Fitting a nanobody around a hydrolase's leucine

A leucine on one of the target's helices sat at the center of this site, surrounded by side chains from the starting nanobody. The target was a HAD family hydrolase from a Chloroflexota bacterium. Every structure and binding outcome here was predicted by computation, and none came from an experiment.

Target sequence: MIKAVLLDLFGTVVAYGDIEAGTREAWTGILDALRLLGADPPYEAFAADWQAQFLTPLRPEEDTEATLFLGKVLRLFRSYGLPEDRAAALHGVNACINAWDRHLALPEDVLPTLRALRERHALALVSNFDHPPCVRRLLKRLDLAPHFDAILISGELRIDKPDPRIFARALEMVGCAPEEALFVGDNLDADIAGARAVGCRAVLIDMQGRHGAYDGERITALGDLLGLLGS

Starting nanobody: QVQLVESGGGLVQAGGSLRLSCAASGFNFSEYAVRWYRQAPGKEREWVAAILPSGDKTYYADSVKGRFTISRDNAKNTVYLQMNSLKPEDTAVYYCNVVRFAFSSIEDSYWGQGTQVTVSA

Predicted structure:
Amino acid sequence: MIKAVLLDLFGTVVAYGDIEAGTREAWTGILDALRLLGADPPYEAFAADWQAQFLTPLRPEEDTEATLFLGKVLRLFRSYGLPEDRAAALHGVNACINAWDRHLALPEDVLPTLRALRERHALALVSNFDHPPCVRRLLKRLDLAPHFDAILISGELRIDKPDPRIFARALEMVGCAPEEALFVGDNLDADIAGARAVGCRAVLIDMQGRHGAYDGERITALGDLLGLLGS
Amino acid sequence: QVQLVESGGGLVQAGGSLRLSCAASGFNFSEYAVRWYRQAPGKEREWVAAILPSGDKTYYADSVKGRFTISRDNAKNTVYLQMNSLKPEDTAVYYCNVVRFAFSSIEDSYWGQGTQVTVSA
Repeated sequence: MIKAVLLDLFGTVVAYGDIEAGTREAWTGILDALRLLGADPPYEAFAADWQAQFLTPLRPEEDTEATLFLGKVLRLFRSYGLPEDRAAALHGVNACINAWDRHLALPEDVLPTLRALRERHALALVSNFDHPPCVRRLLKRLDLAPHFDAILISGELRIDKPDPRIFARALEMVGCAPEEALFVGDNLDADIAGARAVGCRAVLIDMQGRHGAYDGERITALGDLLGLLGS
Repeated sequence: QVQLVESGGGLVQAGGSLRLSCAASGFNFSEYAVRWYRQAPGKEREWVAAILPSGDKTYYADSVKGRFTISRDNAKNTVYLQMNSLKPEDTAVYYCNVVRFAFSSIEDSYWGQGTQVTVSA
């Protein structure tokens, strides 16, 4: 019946560590890029301005960089009256991503679960992320990439969950109908509502226990899927 | 239990005003930024406005700048969209969306069910 399992990455396959400390460390990498160019706002003022870059879509004329993440960093520089220094922007992105990577962990049950699932299912990864090289590098470092028959990253496709087109693309790549696929993710909007809207079965993974009131299918570790699928 | 309930939509003539509300419960609202989106029939969902968690900075799409005002009352867990000088092209279902960012991605996101705004010529 289920022929494919579609998986979100962050908060699903890889777990977050200390979110508050990790976010501050990662965002300090972006702040350091401003400092290289001569601005030095207090962290709290910087953090507000950085969040604004994710709240407001890039205009078409702003979407000209290799990644959306770089475009947002350059827009941040403009908001401070600074030059669009691409080397400084890339330095800040790399510092941010490296700090974030130190706060990610691969739970011990993940690789055994992926191996067991592959015995009877095609696997796809479907991730919303503005800087695809980060995802590609993480998958290589953790030896995750060989487990997936398809890897979809929103920043490469310019299509984000919950847009039905990214789910349709994933289903096409694994060769099954929506009713033959299970989507697993930690985001109630992008993952769960998105997958259900295209006719997929959806399972919430809630590693941090933030959604105890959710009344649909819910697990707290990826390995729990094996019980749900009778493996 | 997370809830976002939009209200204040309705039918209004061009040039008129409406005030939308989005009441939040079941989470720490003051930690979240809020966005308003709208979706007209046959069109993609379109960003309209955003407000930071503190309420001290606001952002608007070019098509609504100067006519719409987003505000929030963290004590009441509510965000507002004051819509003035309404035009027929503002006709849409309006959605509130709350977001919190962590690291380099959205950590949490919740959407309301939407409220219909219809602007007659």

Numbering runs sequentially along each chain, without an antibody scheme. The leucine, target L55, was touched by the binder's A33, R35, A50 and F101. The binder's CDR3 loop also reached an aromatic patch containing target W27, W100 and F129. Each design was compared with the parent sequence, the best one up to that point.

The first design made the CDR3 change F103Y, and predicted affinity was essentially unchanged. Tyrosine kept the phenylalanine's packing against target Y16, I19, G22, W100 and H103, along with its backbone hydrogen bonds to T23 and W27. A new hydrogen bond to the backbone of target D18 brought no clear benefit.

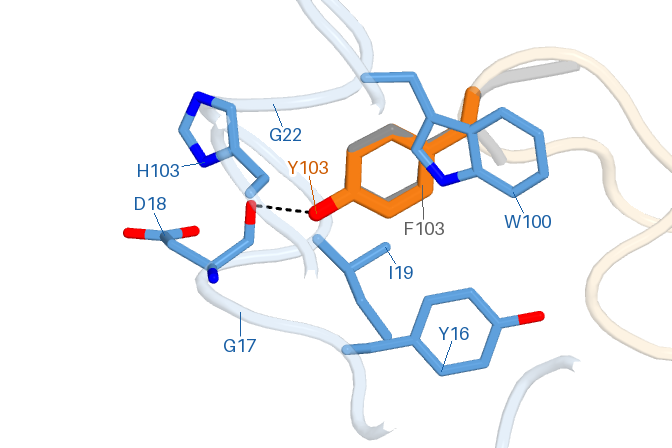
F103Y beside target D18, I19 and W100, with the old side chain in gray, the new one in orange and target residues in blue. Each close-up shows one of several predicted models, with close polar atoms joined by dashes; only those that persist from model to model count as bonds in the text.

F103M was predicted to be harmless. Methionine gave up target Y16 and I19, picked up packing on T23 and preserved the backbone hydrogen bonds. The aromatic ring appeared dispensable, though the parent sequence stayed as it was.

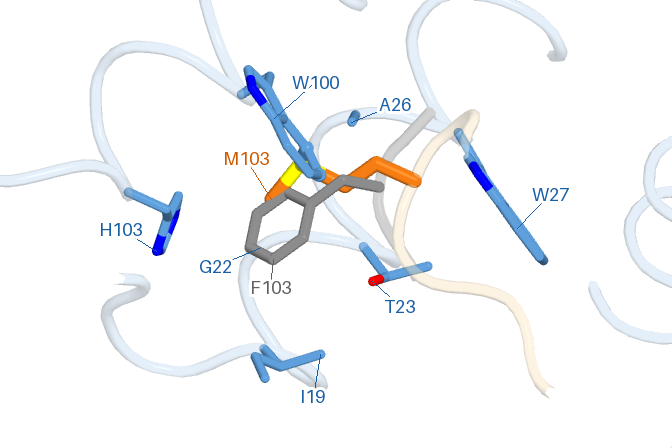
F103M with target T23, W27 and W100.

With R35P, at the end of CDR1, predicted affinity decreased. Both residues packed against target L55, so the contacts offered no explanation. Proline may have disturbed the strand that holds this position.

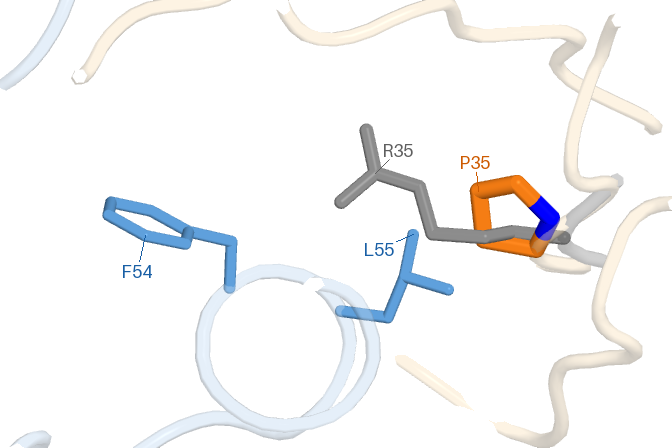
R35P next to target F54 and L55.

Y59W, in CDR2, had no appreciable predicted effect. Tryptophan lay against target A52 and T56 just as tyrosine had, and the larger ring found no new partner.

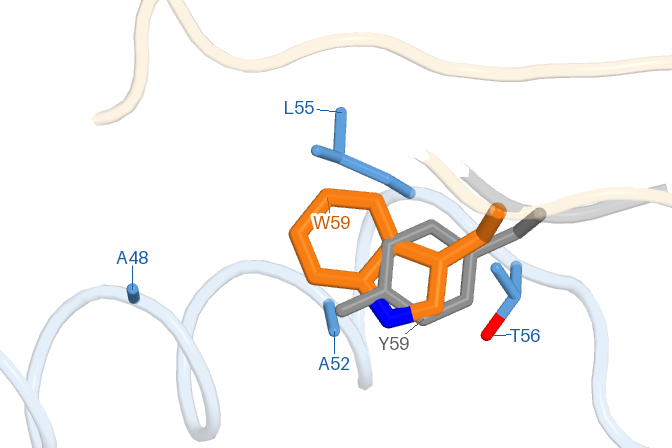
Y59W with target A52 and T56.

Combining R35E with V99A was predicted to be very harmful. Binder R35 had rested on target L55 and V99 had grazed it, but the variant could not be placed on the target with any confidence. A negative charge beside the leucine could have been responsible, as could the loss of valine's bulk.

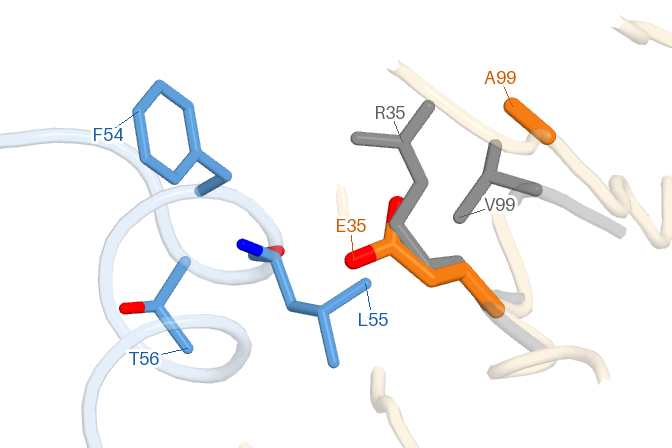
R35E and V99A, laid onto the earlier design's pose, near target F54, L55 and T56.

E107R left predicted affinity about level. The change replaced a salt bridge to target R210 with two positive charges close together, while packing on target I19 remained. That a charge reversal mattered so little suggested the bridge had been worth little.

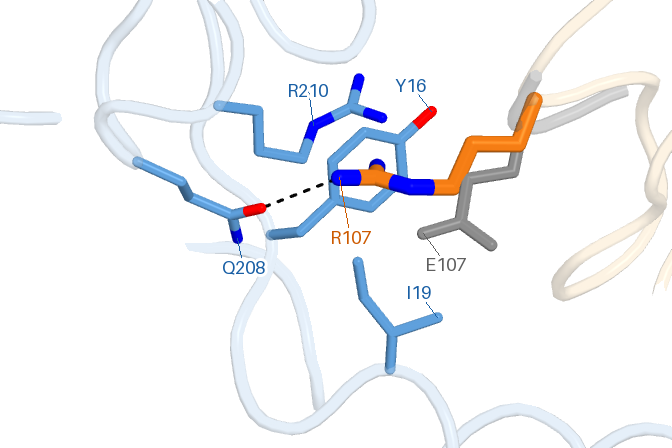
E107R near target I19 and R210.

The predicted effect of F101Y with F103I was negative. Binder F101 had packed on target W27, Q51, F54 and L55, whereas tyrosine held only F54, hydrogen bonding to its backbone. Isoleucine kept the backbone bonds at 103 but lost target Y16 and I19. Since methionine had shed those contacts harmlessly, the tyrosine was the likelier cause, though neither change was tested alone.

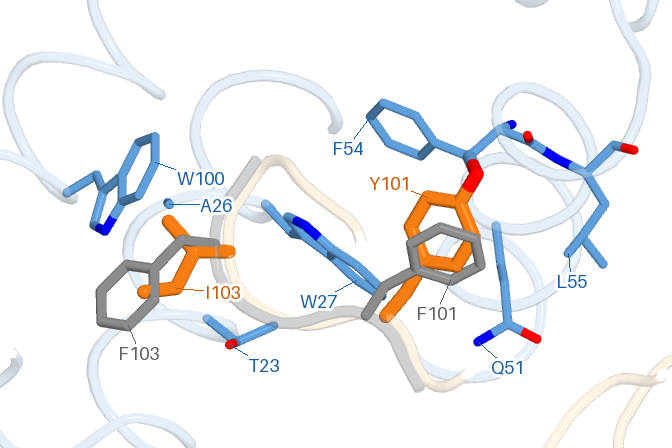
F101Y and F103I among target W27, Q51, F54 and L55.

S105G together with E107I increased predicted affinity, and this design became the parent sequence. The serine had brushed target Y16, W100 and F129, while glycine only skimmed F54. Isoleucine gave up the R210 salt bridge and lay lightly against target Y16, I19 and N187. These faint contacts did not account for the gain. Glycine may have eased the loop's turn, and isoleucine may have suited its largely nonpolar neighbors.

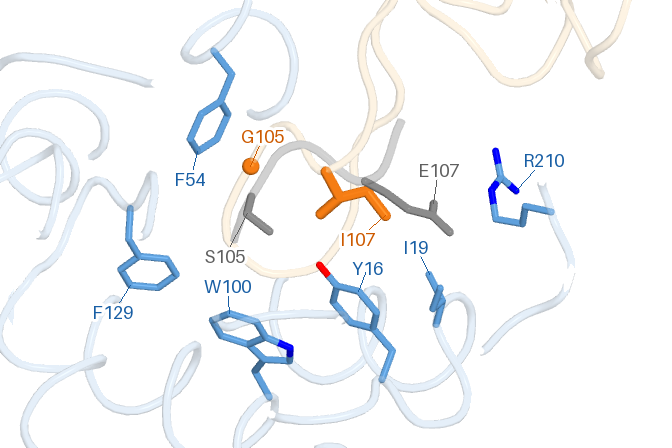
S105G and E107I with target Y16, I19, F54 and R210.

A33V, in CDR1, sharply decreased predicted affinity. Alanine had packed on target L55, but valine made only glancing contact with L55 and Q51. Binder A50 also lost L55, and W47 lost target T56 and P57. New hydrogen bonds to target N187 and D189 did not compensate. The branched side chain probably lacked room and shifted the binder.

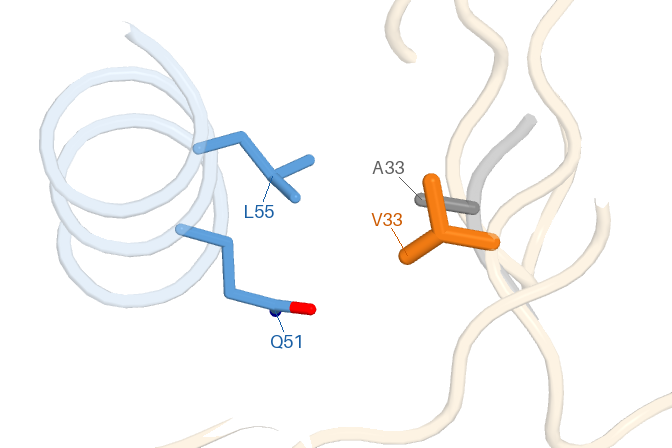
A33V facing target Q51 and L55.

Pairing A102E with S104Q was predicted to be harmful. Glutamate packed on target I19, which alanine had only brushed. Glutamine exchanged target F69 for F10 and W100, kept F129 and hydrogen bonded to Y16. Meanwhile binder F103 left target Y16 and I19, and D108 lost its salt bridge to target R210. The longer side chains may have displaced the loop.

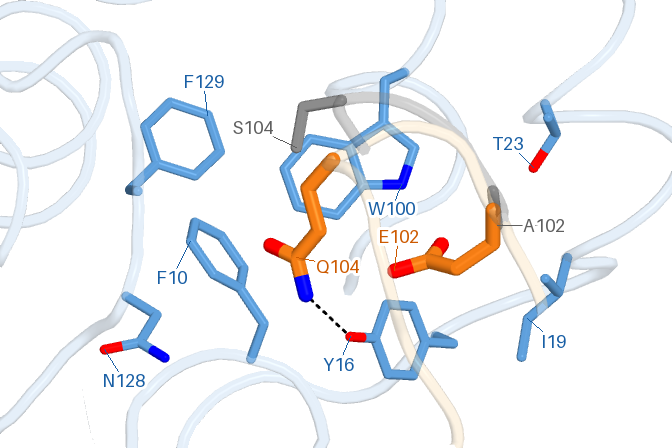
A102E and S104Q with target F10, Y16, I19 and W100.

Predicted affinity also decreased with S104H and G105D. Histidine added target W100 to the serine's contacts with F69 and F129, and aspartate, like glycine, scarcely reached F54. Nothing in those contacts explained the decline, although crowding or a charge among aromatic rings could have been costly.

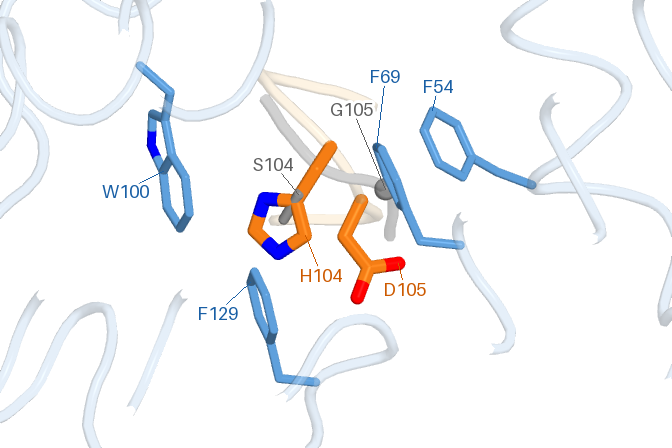
S104H and G105D with target F54, F69, W100 and F129.

F103G had a positive predicted effect and was carried forward. The ring's packing on target Y16, I19, G22 and W100 disappeared, but the backbone hydrogen bonds to T23 and W27 survived. Binder S104 gained target I97, I107 settled onto Y16, and S109 made a backbone hydrogen bond to N187, although A50 slipped off L55. With tyrosine and methionine both neutral, this position seemed to contribute through its backbone, and removing the side chain may have let the loop seat better.

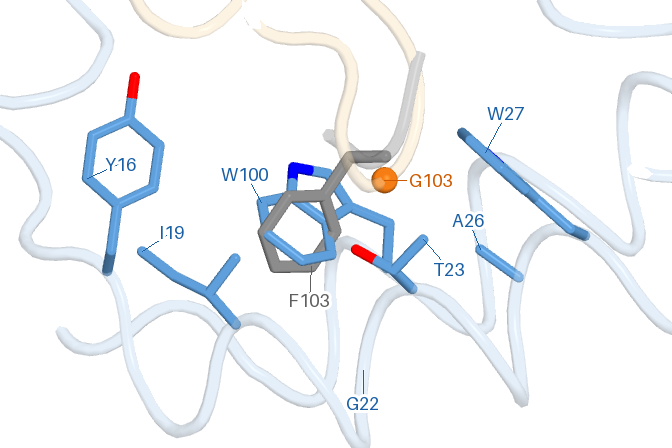
F103G with target T23, W27 and W100.

Next came F101V, which was predicted to be helpful and joined the parent sequence. Valine reached target W27, Q51 and F54, as phenylalanine did in the parent. Binder A50 regained target L55, L52 picked up Q51, and Q1 met A213. A compact hydrophobic residue apparently served this spot while letting its neighbors close in, consistent with the earlier poor showing of the tyrosine-containing design.

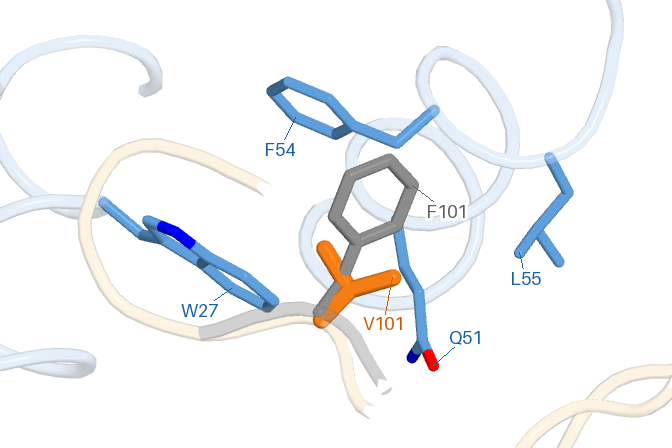
F101V with target W27, Q51, F54 and L55.

For S104N with G105A, the predicted effect was strongly negative. Asparagine traded target I97 for F69 while keeping W100 and F129, and alanine still only grazed F54. Farther off, binder A33 and A50 both lost target L55, which V101 and I106 now touched. Small additions in the loop seemed to have rearranged the packing around the leucine.

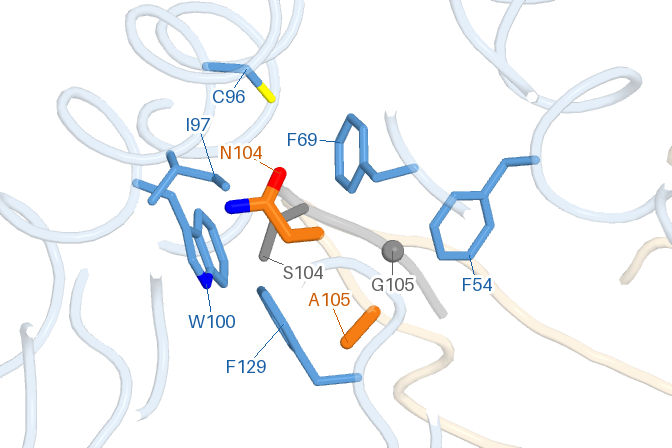
S104N and G105A with target F54, F69, I97 and W100.

Restoring the original serine with G105S decreased predicted affinity. Serine packed on target F129, and binder R35 gained a hydrogen bond to the backbone of target L55, but A33 and A50 again lost that leucine. This single change showed that glycine mattered here, probably for the loop shape it allowed.

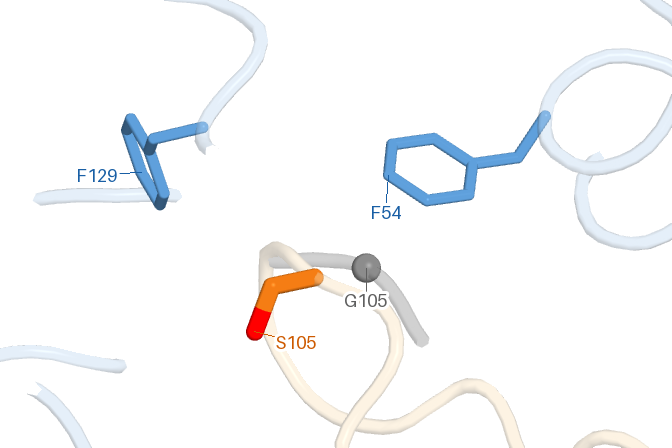
G105S with target F54 and F129.

The best design carried F101V, F103G, S105G and E107I, all in CDR3. Its predicted affinity was far higher than that of the starting nanobody, and its modelled interface was confident.

Final nanobody: QVQLVESGGGLVQAGGSLRLSCAASGFNFSEYAVRWYRQAPGKEREWVAAILPSGDKTYYADSVKGRFTISRDNAKNTVYLQMNSLKPEDTAVYYCNVVRVAGSGIIDSYWGQGTQVTVSA

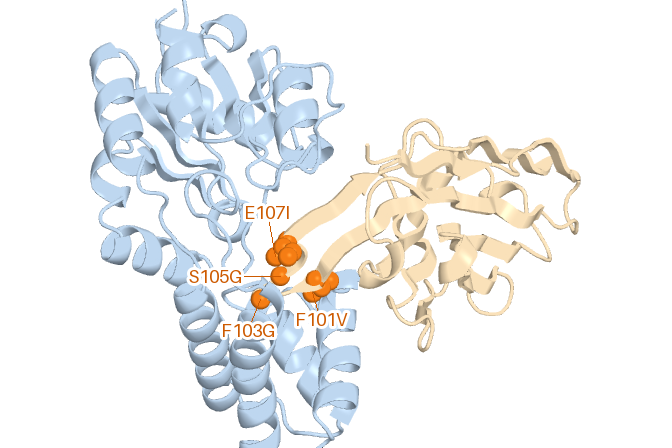
The final complex, with the target in pale blue, the binder in pale orange and side chains that differ from the start as orange spheres.

The predictions favored a close fit around target L55, made by the binder's A33, R35 and A50, with W47 and Y59 covering neighboring T56. Salt bridges from binder K57, D62 and D108 to target D49, R59 and R210 completed the modelled interface, though those binder residues were never varied.

In CDR3, the predictions favored a compact hydrophobic residue at 101 against target W27, Q51 and F54, and glycine at 103, with its backbone bonded to target T23 and W27. They also favored glycine at 105 and a small serine at 104 against target I97, W100 and F129, although 104 was only changed alongside a neighbor. Position 107 accepted isoleucine beside target Y16 and I19 and needed no salt bridge. The things to avoid were extra bulk at 33, replacing R35, and larger side chains at 104 and 105, even when they offered new contacts.